A glutamine on one strand of the target, an adhesin from Chloroflexota, is the meeting point for CDR1, CDR2 and the framework of the nanobody (VHH) examined here. All structures and effects on binding come from computational prediction, not from laboratory measurement.

Target sequence: MIKVTERAREELKKILSDNTDNPEESLRLAATAQGQLGLAIDVELPGDQVVEHEGSKVLLVQEELAVMLLGITLDVEDAPEGPRLIIISEP

Starting binder: QVQLQESGGGLVQPGGSLRLSCAASGDVSSILIVGWYRQSPGKQRELVATISIFGLVYHVYSVKGRFTISRENAKNAWYLQMNSLKPEDTGVYYCHAALRGGRDSWGQGTQVTVSS

Here is the predicted structure of the unmutated complex.
Amino acid sequence: MIKVTERAREELKKILSDNTDNPEESLRLAATAQGQLGLAIDVELPGDQVVEHEGSKVLLVQEELAVMLLGITLDVEDAPEGPRLIIISEP
Amino acid sequence: QVQLQESGGGLVQPGGSLRLSCAASGDVSSILIVGWYRQSPGKQRELVATISIFGLVYHVYSVKGRFTISRENAKNAWYLQMNSLKPEDTGVYYCHAALRGGRDSWGQGTQVTVSS
């Protein structure tokens, strides 16, 4: 449901491998009560939308949140210090 | 608890640039998301940009391409680089941290004035 570009899947995999050696852990996209989006390390739960990259589960999104994020894309922009994971909202 | 202190505000002409800084102290390991908000006279405080742990970034449409939120690597400091400033960017800018457990913290604010 949420759109995740190929570049974003690559970056998520890199972030994940830099921050955990546990093969059951993935990055979770989560929202605060104010609707701010962030990432955390978590394990898959029933009902998660799972985004994969080259056989790895790189992003988990709770089903209800995934529905609320229709029209949101995770992408990457180039920056002087390396690629940055960004959120793009469609009008 | 987390304490936030903003700096870098000031008076600048239209088209100019400023860099805001936010320094965190206290229980900084509890910080999940840092955001910049602004409040213009007579208006409600509005979100400008956020950056989370692990580097997920969002900017509101009105500042996209002009403002850049960033984090000082391995430090408890965050920045808002503001370029191509317009009079409508005038306001008090606040640093905000969303914390583990649903808590949050606000800084005291720094004044930004864009005037010809």

That glutamine, target Gln36, lies against binder Ile33 and Thr50 and hydrogen bonds to framework Tyr37. In CDR2, Phe54 contacts target Ile15, Asn19, Leu39, Ala40 and Ile41, while Leu56 covers target Leu37, Gly38, Leu39, Leu85 and Ile87. Each round starts from the best design so far, and only improvements are carried forward.

Round 1 changes isoleucine 33 to threonine and phenylalanine 54 to alanine, which probably leaves the binder holding the target much less tightly. No reliable pose emerges. Removing the ring from its largely hydrophobic patch is a plausible cause, but cannot be separated from the change beside target Gln36.

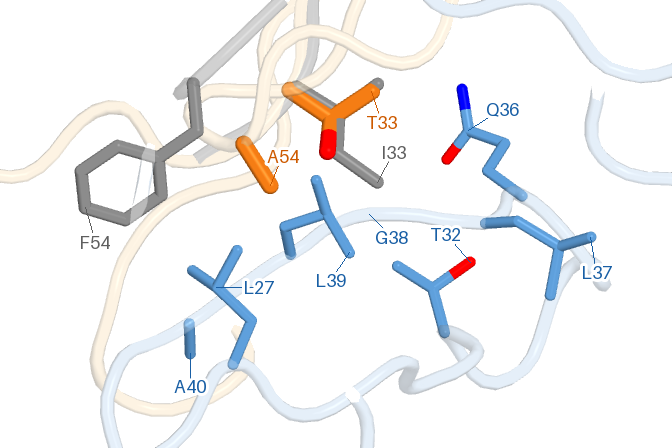
Phenylalanine 54 to alanine and isoleucine 33 to threonine are overlaid on the earlier pose, with old side chains gray, new ones orange, and target residues, including Gln36 and Leu39, blue. Here and below, any dashes link polar atoms that lie close in one sampled model; the text counts only contacts that most of the models share.

Following isoleucine 33 to threonine and tyrosine 58 to phenylalanine in round 2, the predicted complex is far less stable. The original residues meet target Gln36 and Ile87, respectively, whereas the variant's placement is uncertain. Either the added CDR1 polarity or the missing tyrosine hydroxyl could be responsible.

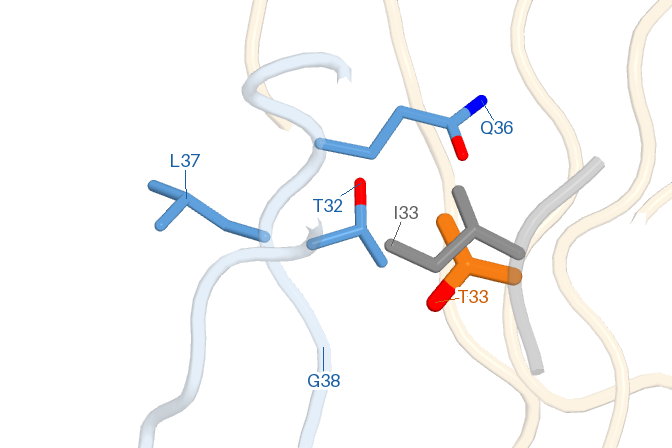
Isoleucine 33 to threonine appears with target Thr32, Gln36, Leu37 and Gly38.

Round 3 changes isoleucine 53 to serine in CDR2 and aspartate 104 to glutamate in CDR3. Predicted binding is impaired. The pose shifts, position 53 loses its faint contact with target Leu39, and Glu104 only grazes target Ala33, apparently too little to compensate.

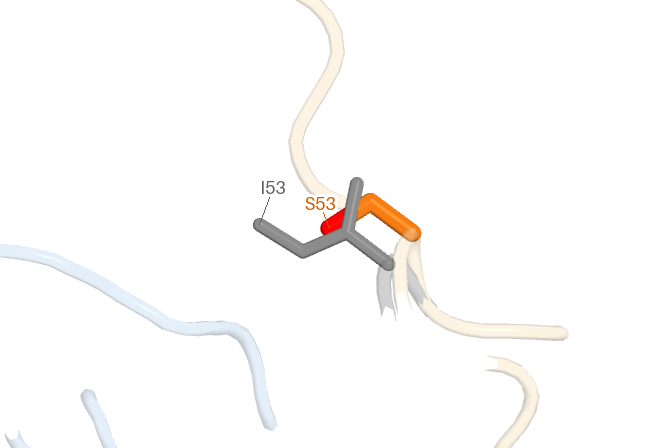
Isoleucine 53 to serine is shown with the old binder overlaid on the new pose.

In round 4, valine 57 to alanine with aspartate 104 to glutamate is expected to loosen binding greatly. Binder Val57 rests against target Arg84 and forms backbone hydrogen bonds with Leu85 and Ile87. The variant cannot be placed reliably, perhaps because alanine supports such strand pairing less well than a β-branched residue.

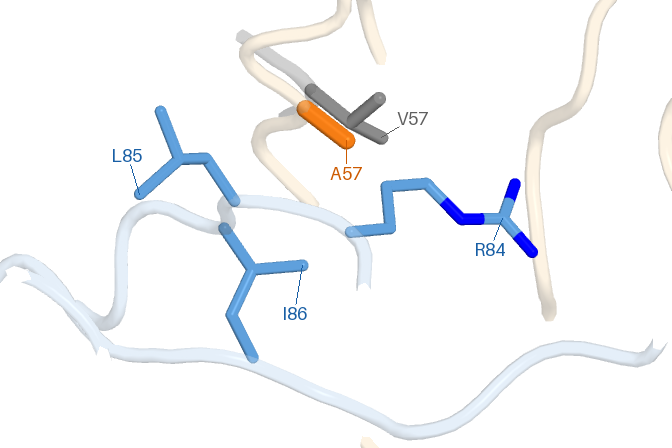
Valine 57 to alanine appears with target Arg84, Leu85 and Ile86.

After glycine 55 to leucine in round 5, the modelled complex is much less stable. This CDR2 glycine just brushes target Leu85, and with leucine no definite arrangement is found. A bulky side chain may crowd the loop.

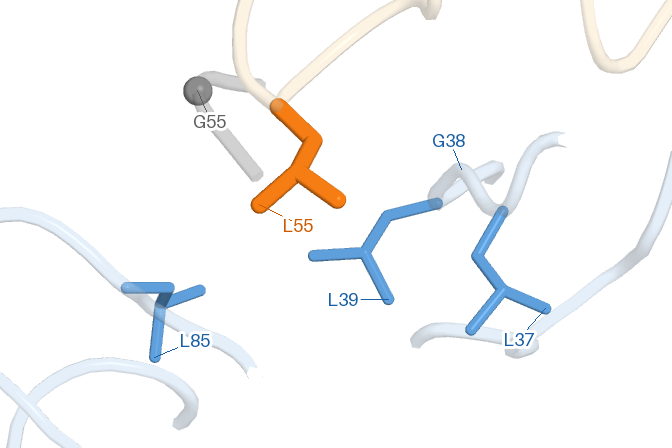
Glycine 55 to leucine appears with target Leu37, Gly38, Leu39 and Leu85.

Round 6 changes glycine 55 to serine. The predicted result is severe impairment, again without a dependable pose. Since even a small side chain fares badly, the loop may need a backbone conformation that glycine adopts most easily.

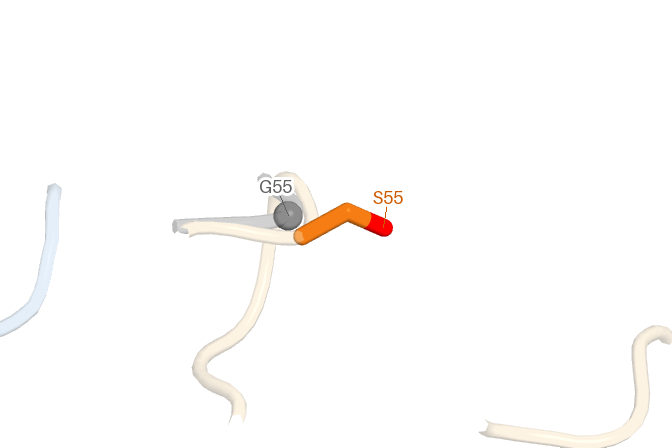
Glycine 55 to serine is shown close up.

In round 7, valine 57 to isoleucine is predicted to tighten binding, and it is carried forward. Ile57 keeps the backbone pairing and the contact with target Arg84, and also reaches Ile86. The extra carbon seems to extend hydrophobic packing while preserving the β-branching that suits a strand.

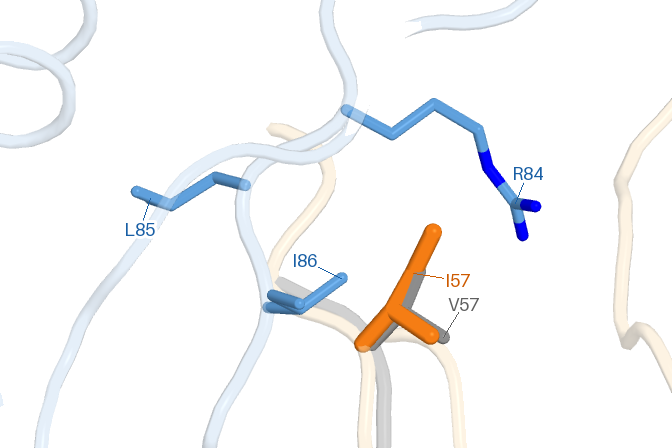
Valine 57 to isoleucine appears with target Arg84, Leu85 and Ile86.

Following serine 52 to asparagine and leucine 56 to alanine in round 8, the computed complex is far less stable, and its geometry is unresolved. Binder Ser52 only skims target Leu37 to Leu39, whereas Leu56 bridges that strand and the one bearing Leu85. Losing this bridge may explain the result, although asparagine could also crowd the interface.

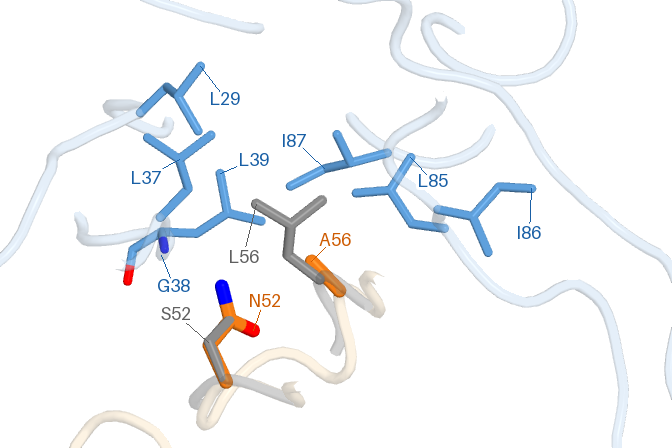
Leucine 56 to alanine and serine 52 to asparagine are overlaid on the earlier pose, near target Leu37, Leu39, Leu85 and Ile87.

Round 9 changes isoleucine 33 to valine and aspartate 104 to glutamate. Predicted binding is enhanced, and both are kept. Val33 retains the contacts that isoleucine now makes with target Thr32 and Gln36, while the longer Glu104 turns a glancing contact with Gln34 into packing. CDR3 appears to settle closer: His96 meets target Gln34, Ala98 meets Thr32, and the Gly102 backbone hydrogen bonds to Gln34. Neither substitution can be credited alone.

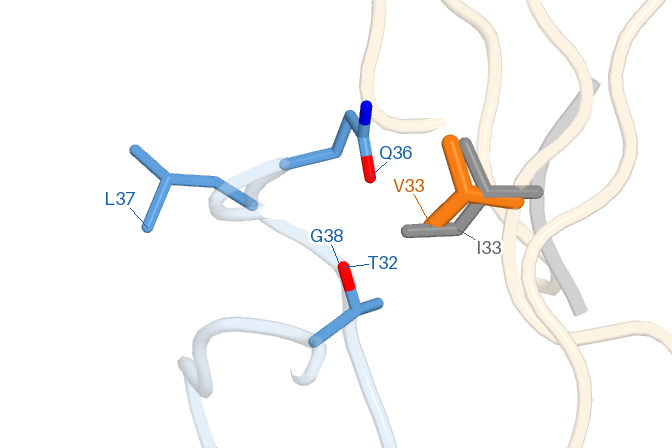
Isoleucine 33 to valine appears with target Thr32, Gln36, Leu37 and Gly38.

In round 10, phenylalanine 54 to valine with leucine 56 to isoleucine is expected to weaken binding sharply. The original pair packs around target Leu39, and the variant finds no trustworthy pose. Both replacements are hydrophobic, so size or shape probably matters too.

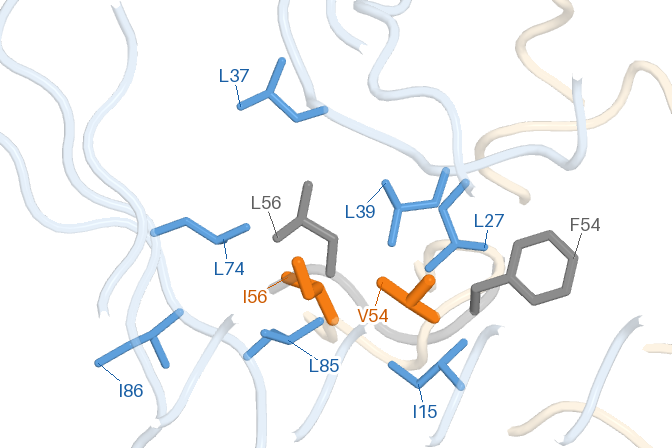
Phenylalanine 54 to valine and leucine 56 to isoleucine appear with target Ile15, Leu27, Leu39 and Leu85.

After leucine 32 to glycine and valine 33 to alanine in round 11, the predicted complex is much less stable and has no clear arrangement. Trimming CDR1 may remove Val33's packing against target Thr32 and Gln36. Leu32 hardly meets Thr32, but glycine there could slacken the loop.

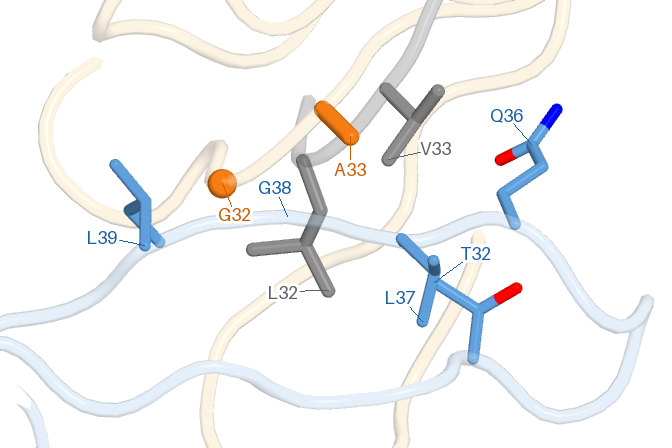
Valine 33 to alanine and leucine 32 to glycine appear with target Thr32 and Gln36 to Leu39.

Round 12 changes alanine 98 to proline in CDR3. Modelled binding is strongly impaired. Proline keeps target Thr32 and adds Gln36, to which binder His96 now hydrogen bonds, but Glu104 loses its packing against Gln34. The contacts alone do not explain so large a drop; proline may strain the backbone.

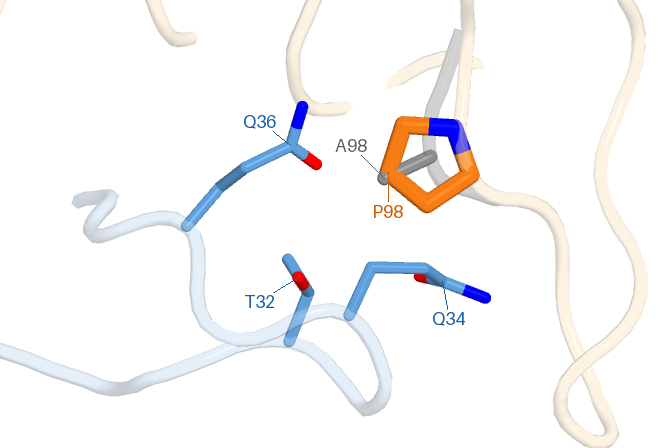
Alanine 98 to proline appears with target Thr32, Gln34 and Gln36.

In round 13, valine 33 to serine with alanine 98 to tyrosine is predicted to leave the binder far more weakly attached. Both original residues touch target Thr32, and the variant has no settled position. Serine may offer too little nonpolar surface, or tyrosine too much bulk.

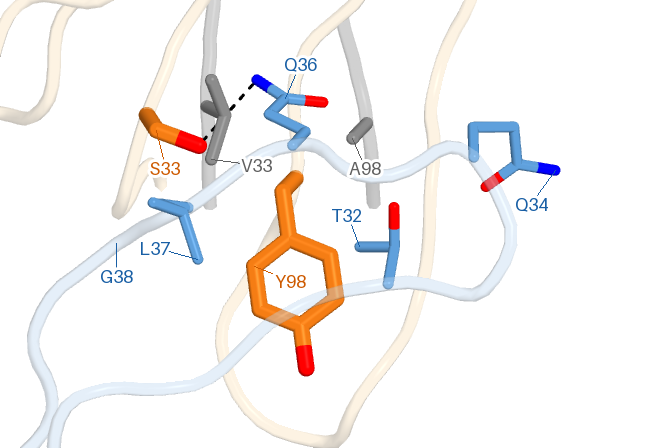
Valine 33 to serine and alanine 98 to tyrosine appear with target Thr32, Gln34 and Gln36.

Following isoleucine 53 to valine and isoleucine 57 to glutamine in round 14, the computed complex is far less stable. Position 57 loses its packing with target Arg84 and Ile86 and its backbone bond to Ile87, while position 53 slips off Leu39. Binder Leu56 gains target Ile86, but the backbone of framework Ile69 loses its hydrogen bond to Arg84. The strand pairing appears to fray.

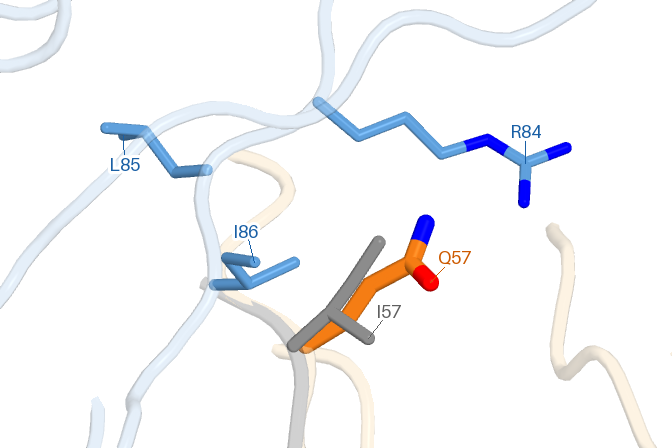
Isoleucine 57 to glutamine appears with target Arg84, Leu85 and Ile86.

Round 15 changes isoleucine 53 to lysine. Essentially no net effect on binding is predicted, so isoleucine stays. Either residue merely grazes target Leu39, suggesting a peripheral position where a charge can remain solvated.

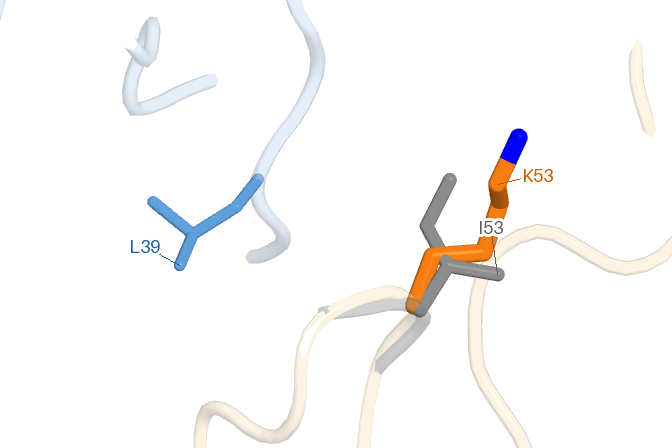
Isoleucine 53 to lysine appears with target Leu39.

In round 16, leucine 32 to glutamate with histidine 96 to glutamine is expected to tighten binding, and both are retained. Position 96 trades packing against target Gln34 for a hydrogen bond to Gln36, a natural partner for a flexible amide. Glu32, like leucine, only brushes target Thr32. The new bond may contribute, but its effect is not isolated.

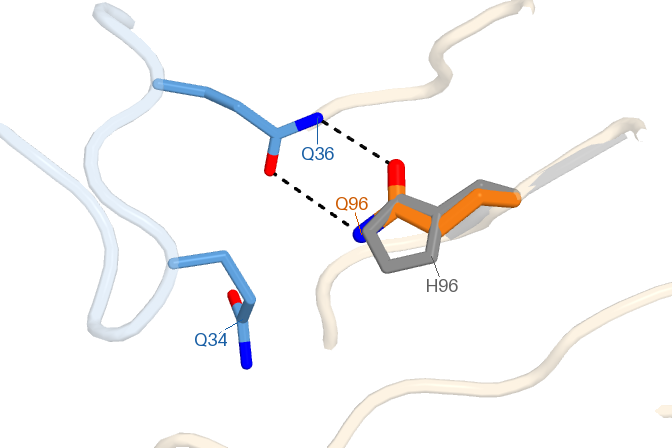
Histidine 96 to glutamine appears with target Gln34 and Gln36.

After phenylalanine 54 to tryptophan and isoleucine 57 to glutamine in round 17, the modelled complex is less stable. Tryptophan keeps the ring's contacts and adds target Leu27, and Gln57 preserves isoleucine's contacts. However, binder Ile69 again loses its bond to target Arg84, which points tentatively to the glutamine shared with round 14.

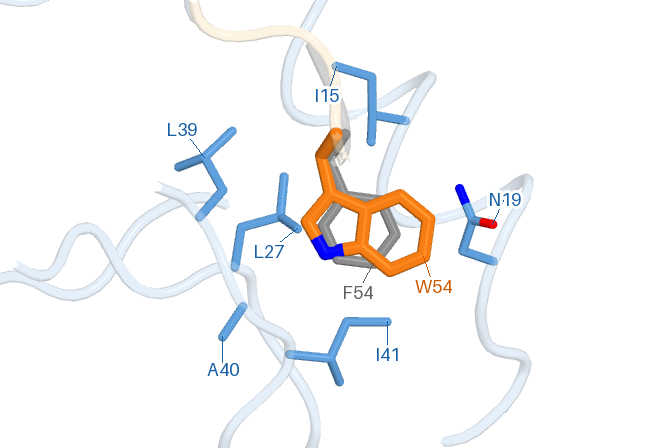
Phenylalanine 54 to tryptophan appears with target Ile15, Asn19, Leu27 and Leu39 to Ile41.

Round 18 changes tyrosine 58 to arginine. Predicted binding suffers greatly. The CDR2 tyrosine lies against target Ile87, whereas arginine scarcely reaches Ser89. A flexible, charged side chain seems a poor replacement for a ring on this nonpolar surface.

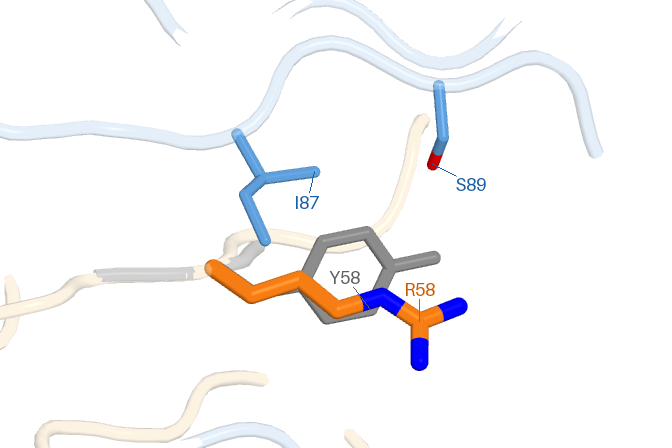
Tyrosine 58 to arginine appears with target Ile87 and Ser89.

The best design overall comes from round 16 and carries Glu32, Val33, Ile57, Gln96 and Glu104. Its modelled interface is well defined, and it is predicted to bind far better than the starting design.

Final binder: QVQLQESGGGLVQPGGSLRLSCAASGDVSSIEVVGWYRQSPGKQRELVATISIFGLIYHVYSVKGRFTISRENAKNAWYLQMNSLKPEDTGVYYCQAALRGGRESWGQGTQVTVSS

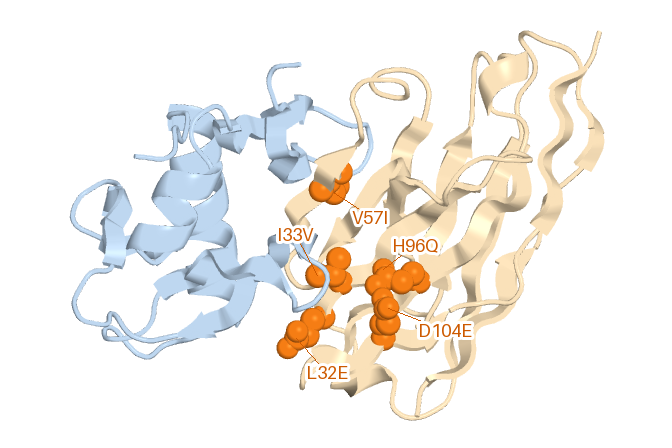
The final complex shows the target in pale blue and the binder in pale orange, with substituted side chains as orange spheres.

The predictions favor a binder whose CDR2 pairs with the backbone of target Leu85 and Ile87 and covers the adjoining hydrophobic surface. This means phenylalanine at 54, glycine at 55, leucine at 56, isoleucine at 57 and tyrosine at 58, with the Ile69 backbone bonded to target Arg84. Around target Thr32, Gln34 and Gln36, they favor compact nonpolar residues at 33 and 98, hydrogen bonding from Tyr37, Gln96 and the Gly102 backbone, and the reach of glutamate at 104, although the gains in this region come only from paired substitutions. Binder positions 32 and 53 tolerate charge. The predictions disfavor replacing Gly55, proline at 98 and arginine at 58 and, less certainly, alanine or polar side chains at the packing positions 33, 54, 56 and 57.